Q: The target is a bacteriocin immunity protein from Lactiplantibacillus: MLKNENAITLTTAIDVAYNDPAVQAVPELVQLLLKAAQALDCVADHHQVASQLNHDLATWGRAHTSGPAALDALYLATLKDSTGLAYQMPYQQA

The starting design is an 86-residue minibinder: SEAAAKAAEARKLFQAAMEVIRKSPDDEDPQKFVKLTMKVIKEAKKLMSEKEVKKAVFIFYMHLKAFKPKVKEALDKKLAKEKAAQ

Computed backbone of the complex, before any changes:
């Protein structure tokens, strides 16, 4: 098999999140997704893109009490290409 | 708002097209899906700004590259020909 299965999962999760109406309502999340997509187009190694997107999502989550549900699947997809153990967005406590 | 509802409709068109392409056999003629995608782009331009259409197309391409590289390559050639004709 020539293609990396984790890269396929990541691209699907980005597409699903980008097209989610709740995500579209949050401009900074839209920009994170576009940045990740641009990086995937430019590099051969998706692992660095997954790691950066994971970091950016975690940073956003720590600054918010909740967010669009579509981010959970995306966060999980970025973790499959990293060493992290958390499987849910790290939202701040209410 | 009417603008957000129209943009959501355009994004549904891209999602529907991706689903058709993902379900297709790997040996299907990619030109069928180039025609489908060009129709979606044309309809999307009626619903949201060209800047927003370019973003939606870019996300669509990133996804196609992972699953159907032959369809993505054929679409690249189509769009390059249209850009050169402008």
């Amino acid at each position: 098999m020539l293609k990396n299965e984790n890269a396929i999962t990541l691209t699907t999760a980005i597409d699903v999140a980008y097209n989610d109406p709740a995500v579209q309502a949050v401009p900074e999340l839209v920009q994170l997704l576009l940045k990740a997509a641009q990086a995937l187009d430019c590099v051969a190694d998706h692992h660095q893109v997954a790691s950066q997107l994971n970091h950016d999502l975690a940073t956003w989550g720590r600054a918010h009490t909740s967010g669009p549900a579509a981010l959970d699947a995306l966060y999980l997809a970025t973790l499959k290409d990293s060493t992290g153990l958390a499987y849910q967005m790290p939202y701040q406590q209410a | 708002s009417e603008a957000a509802a129209k943009a959501a409709e355009a994004r549904k068109l891209f999602q529907a097209a991706m689903e058709v392409i993902r379900k297709s056999p790997d040996d299907e003629d990619p030109q069928k899906f180039v025609k489908l995608t060009m129709k979606v782009i044309k309809e999307a331009k009626k619903l949201m700004s060209e800047k927003e259409v370019k973003k939606a197309v870019f996300i669509f391409y990133m996804h196609l590259k992972a699953f159907k590289p032959k369809v993505k390559e054929a679409l690249d050639k189509k769009l390059a020909k249209e850009k050169a004709a402008q």

How does it sit on the target?

A: All the structures and outcomes here are computed, not measured. The binder lays its third helix across a mostly helical surface. Binder M62 rests against target T11, I14, A37 and L40, binder I59 against target D15, Y18 and L34, and binder F58 against target A37, Q38 and D41. Binder H63 hydrogen-bonds to target T12 and D15, and binder K65 forms a salt bridge with target D41. From the binder's first helix, R11 and Q15 reach target N19. This design is our reference until a mutant outranks it.

Q: Should the binder's E50→K mutant bind worse than the reference?

A: Yes, it is predicted to bind far worse. Binder E50, in the third helix, has no steady contact with the target, yet with lysine there the binder cannot be placed reliably. Reversing the charge might disturb the binder itself, but the contacts don't explain the result.

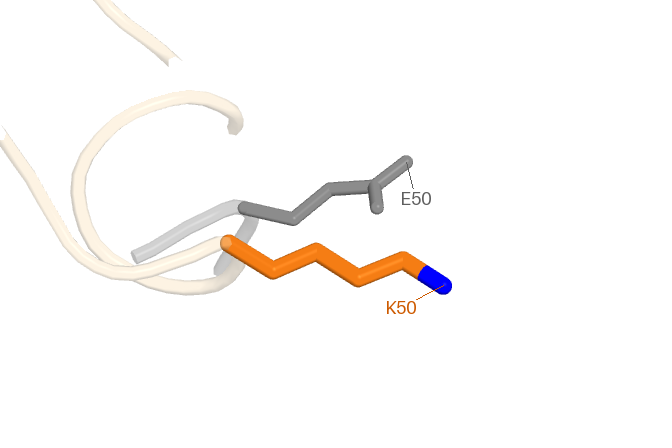
E50→K is shown on the earlier pose, old side chain gray and new one orange, with no target residue (blue in these close-ups) near enough to draw. These views use one predicted model apiece and draw its polar contacts as dashes; the text goes by what most predictions agree on, which may be fewer bonds.

Q: Would swapping the reference for the K55→D mutant improve binding?

A: No, the prediction is a large setback. Binder K55 lies against target L34, whereas the mutant has no dependable pose. Lysine's long hydrocarbon stem can cover a leucine; aspartate probably loses that cover and brings a charge close to a nonpolar surface.

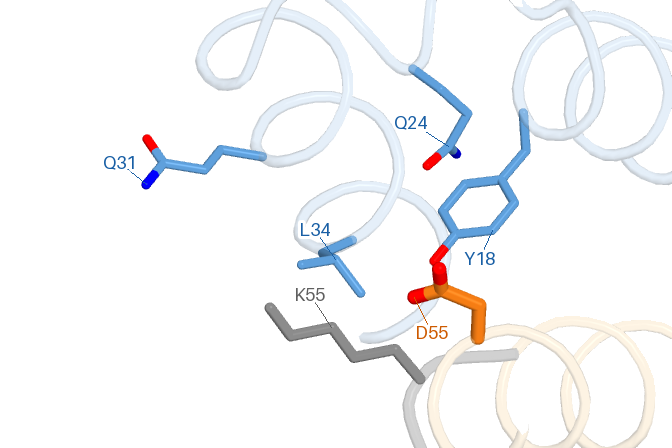
K55→D is shown with target Y18, Q24, Q31 and L34.

Q: Would R22→G make the binder better?

A: Probably not; predicted binding is far worse. Binder R22 only grazes target T12, which seems too little to explain why the mutant finds no convincing placement. Glycine tends to destabilize helices, so it may loosen the binder's first helix.

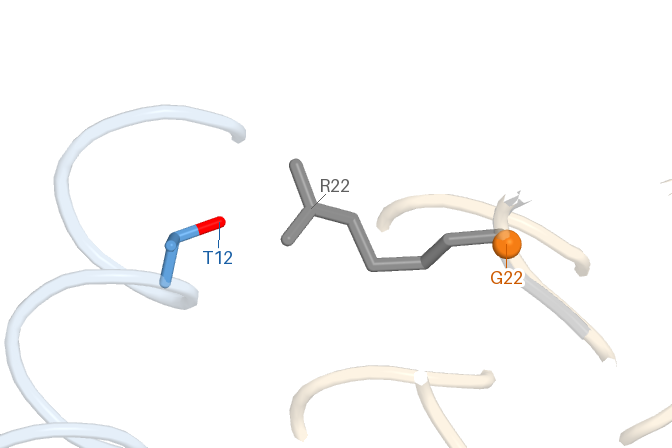
R22→G is overlaid on the earlier pose beside target T12.

Q: Is binding increased, decreased or unchanged by H63→R?

A: Increased, in the prediction, so this mutant becomes the reference. Histidine touches target T11, T12 and D15, hydrogen-bonding to the last two. Arginine concentrates on D15 and forms a salt bridge, and its dependable positive charge plausibly suits that carboxylate better. Elsewhere, binder R11 meets target Y18, binder K65 hydrogen-bonds to the backbone of target L40, and binder K72 pairs with target D41, which binder F58 stops touching.

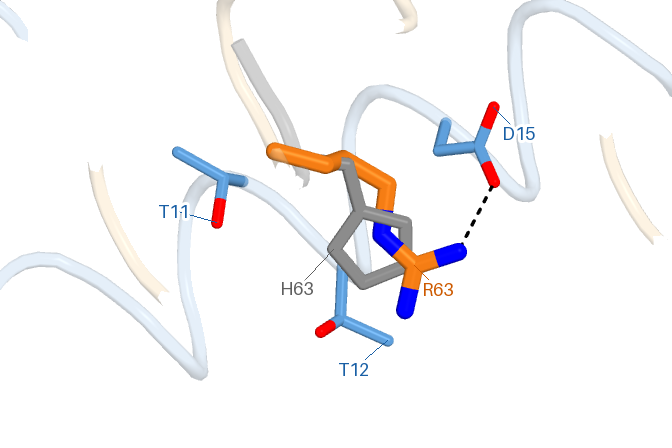
H63→R is shown with target T11, T12 and D15.

Q: With R63 carried forward, should M62→Q bind worse than the reference?

A: Yes, far worse, as modelled. Binder M62 fills a largely nonpolar patch formed by target T11, I14, A37 and L40, and with glutamine the pose becomes uncertain. The two side chains are similar in length, so the likely cost is burying a polar amide.

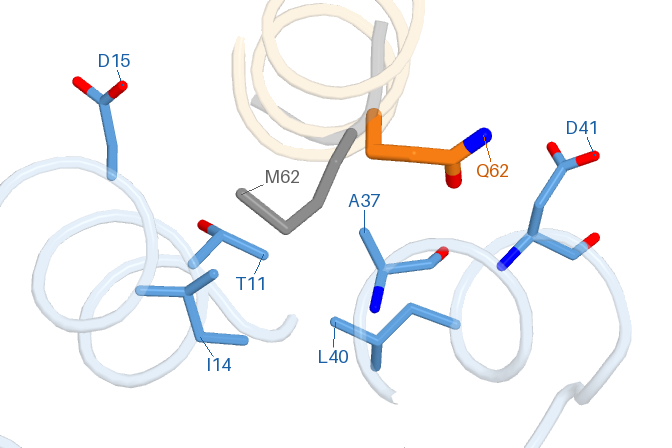
M62→Q is overlaid on the earlier pose with target T11, I14, D15, A37, L40 and D41.

Q: Would moving to the R63→Q mutant be an improvement?

A: No, a large predicted setback. Glutamine still touches target D15 but, being neutral, cannot keep arginine's salt bridge. That suggests contact with D15 is not enough by itself.

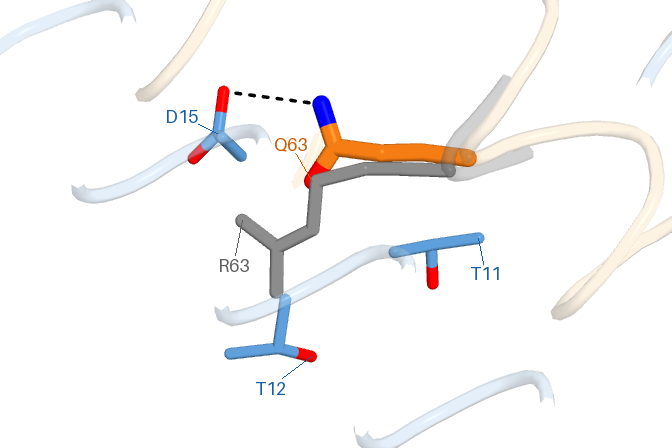
R63→Q is shown with target T11, T12 and D15.

Q: Would R63→L make a better binder?

A: Probably not; it looks far worse in the prediction, with no trustworthy pose. Leucine offers target D15 neither a charge nor a hydrogen bond, so it is probably a poor replacement for the arginine paired there.

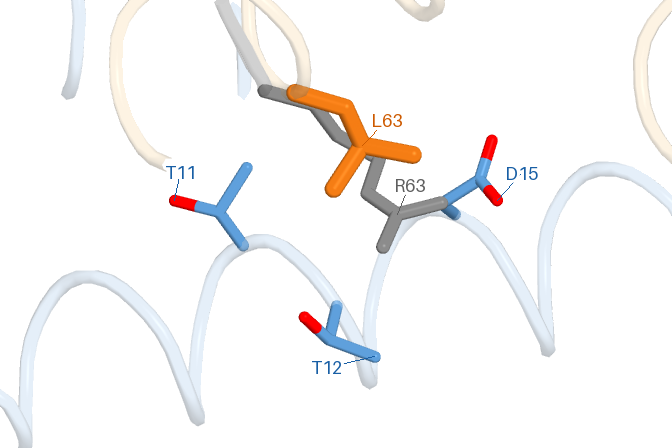
R63→L is shown beside target T11, T12 and D15.

Q: How would you classify the effect of R63→K on binding?

A: Sharply decreased, by the computation. Lysine keeps the positive charge, yet the pose built around the salt bridge to target D15 is no longer secure. Arginine's longer reach and its flat head, able to donate several hydrogen bonds, may matter along with its charge.

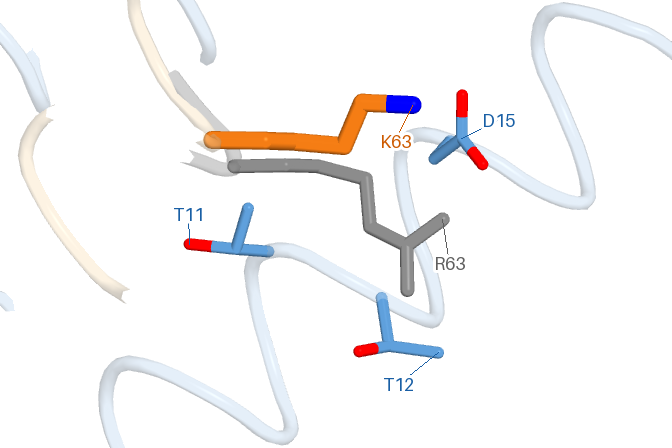
R63→K is shown near target T11, T12 and D15.

Q: Should we expect the I59→M mutant to bind worse than the reference?

A: Yes, it is predicted to be worse. Isoleucine touches target D15, Y18 and L34; methionine keeps Y18 and L34, leaves D15 and reaches I14 and A37. Binder F58 regains target D41, but binder K65 loses its hydrogen bond to target L40 and binder K72 its salt bridge to D41. The longer, more flexible side chain may nudge the helix at the expense of those polar links.

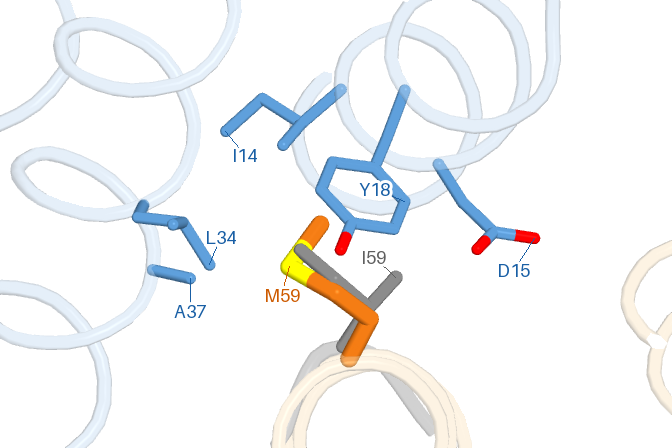
I59→M is shown with target I14, D15, Y18, L34 and A37.

Q: Would trading the reference for R63→A improve matters?

A: No, it is a large computed setback. Alanine's methyl group cannot replace the salt bridge to target D15, and no clear binding mode emerges. Alanine suits helices well, so the missing interaction is the likelier cause.

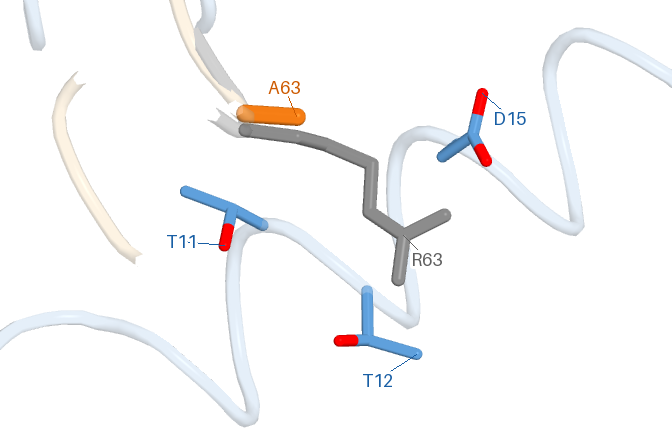
R63→A is overlaid on the earlier pose with target T11, T12 and D15.

Q: Would R11→K make the binder better?

A: Probably not; modelled binding is far worse. In the reference, binder R11 spreads across target Y18, N19 and Q24, while the lysine mutant has no reliable placement. Arginine's broad head may fit these aromatic and amide side chains in a way that a small amine cannot.

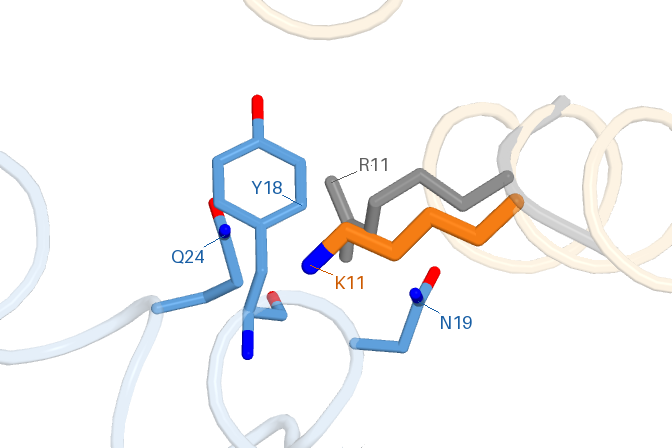
R11→K is overlaid on the earlier pose with target Y18, N19 and Q24.

Q: Does F58→I increase binding, decrease it or leave it unchanged?

A: It greatly increases predicted binding, and joins R63 in the reference. Phenylalanine touches target A37 and Q38; isoleucine keeps both and adds L34. The backbone of binder A56 gains a hydrogen bond to target Y18. Binder K65 trades its bond to target L40 for contact with D41, and binder A66 slips off target I8. The compact, branched side chain may let the helix seat better than the ring does.

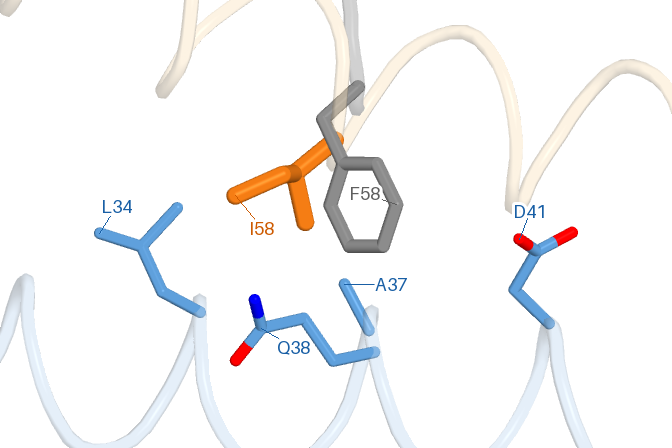
F58→I is shown with target L34, A37, Q38 and D41.

Q: Should adding F67→E give worse binding than this reference?

A: No, it is predicted to bind better, and the substitution is kept alongside I58 and R63. Both side chains touch target I8, and binder R63 now also meets target T11. Glutamate may suit a partly exposed edge, with target K3 nearby, but no salt bridge appears there and the contacts explain little of the gain.

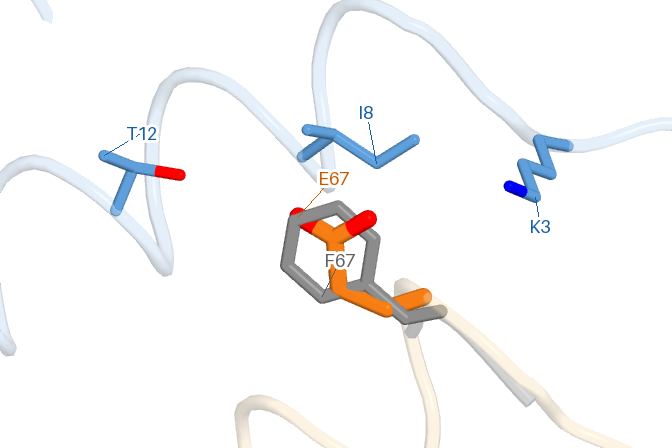
F67→E is shown with target K3, I8 and T12.

Q: Would replacing that reference with its M62→E mutant be an improvement?

A: No, a large setback is predicted. Methionine's fit against target T11, I14, A37 and L40 gives way to an uncertain pose. As with glutamine, burying a polar group is the probable cost, and this one is also charged.

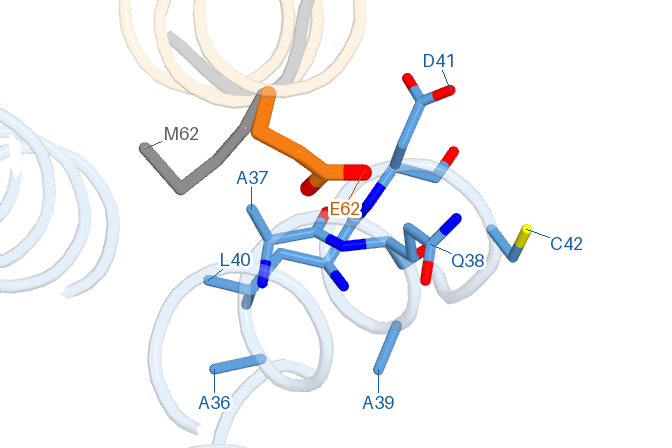
M62→E is overlaid on the earlier pose with target residues A36 through C42.

Q: Would I58→L make the binder better?

A: Probably not; the computed result is far worse. The binder adopts a different pose, with leucine touching target T11 instead of L34, A37 and Q38. Leucine matches isoleucine in size but, like phenylalanine, branches farther from the backbone, so shape seems to count here.

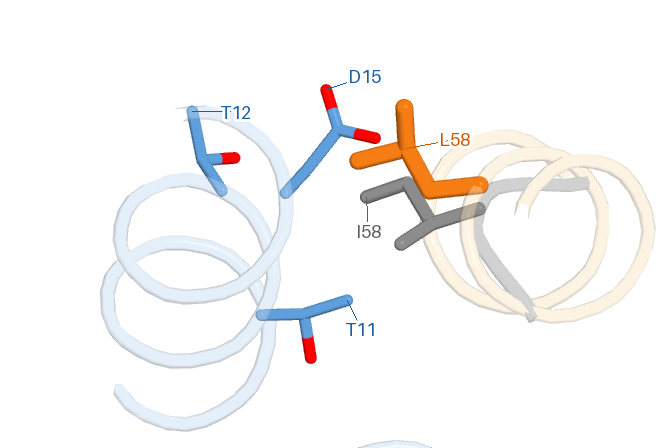
I58→L is shown with target T11, T12 and D15, the old binder laid onto the new pose.

Q: How would you classify R11→W: increased, decreased or unchanged binding?

A: Greatly decreased, as predicted. Binder R11 now touches target Y18 and hydrogen-bonds to Q24. Tryptophan touches Y18 and N19 but loses Q24, while binder Q15 leaves target N19 and binder I58 leaves target L34. The rigid ring apparently misses arginine's polar link and unsettles other contacts.

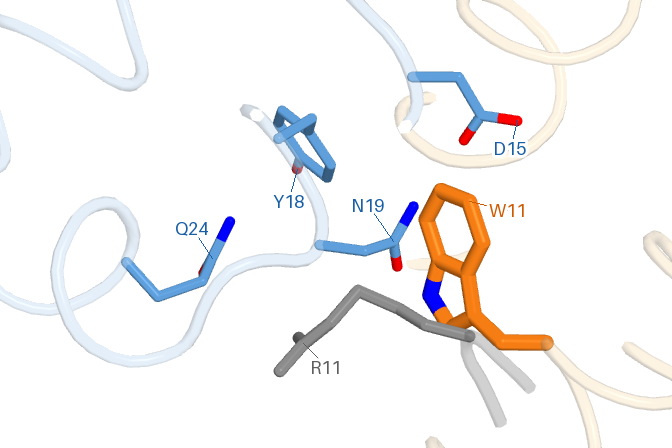
R11→W is shown with target D15, Y18, N19 and Q24.

Q: Should the Q15→R mutant bind worse than the reference?

A: Yes, it is expected to bind far worse. Binder Q15 rests against target N19, whereas arginine holds no steady contact and the binder sits differently. A longer, charged side chain may fit poorly one turn from binder R11.

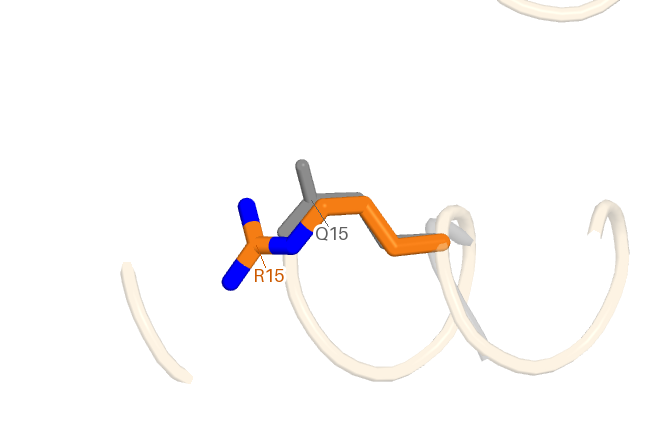
Q15→R is shown with the old binder laid onto the new pose and no target residue near enough to draw.

Q: Which design ranks highest overall?

A: The one carrying H63→R, F58→I and F67→E. Its interface is modelled with confidence, and it is predicted to bind far better than the start. Its sequence is: SEAAAKAAEARKLFQAAMEVIRKSPDDEDPQKFVKLTMKVIKEAKKLMSEKEVKKAVIIFYMRLKAEKPKVKEALDKKLAKEKAAQ

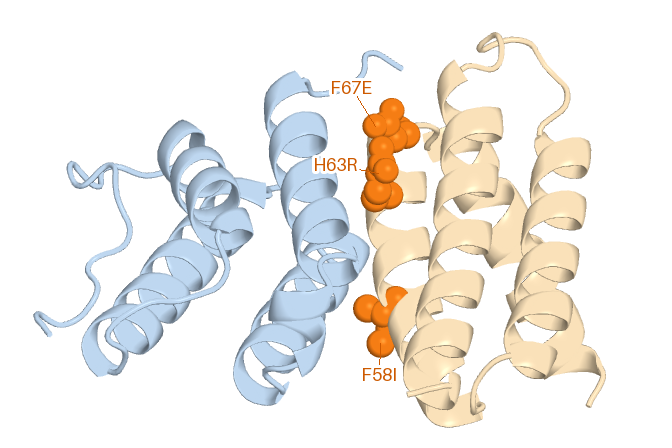
The final complex shows the target in pale blue and the binder in pale orange, with binder I58, R63 and E67 as orange spheres.

Q: What does this target want from a binder?

A: The predictions favor a helix with a closely fitted nonpolar face: binder I58, I59 and M62 over the patch around target I14, Y18, L34, A37 and L40. Isoleucine outranks phenylalanine and leucine at binder position 58 and methionine at 59, while glutamine and glutamate fare badly at 62.

Around that core, they favor arginine at binder position 63, paired with target D15, and at position 11, against target Y18 and Q24. Even lysine replaces neither. Glutamate is preferred to phenylalanine at binder position 67, and binder K65 and K72 engage target D41 in the best design, though neither is varied.

They also favor keeping binder Q15 on target N19 and binder K55 on target L34, and avoiding glycine at binder position 22 or lysine at 50, where the residues appear to matter despite little or no contact with the target.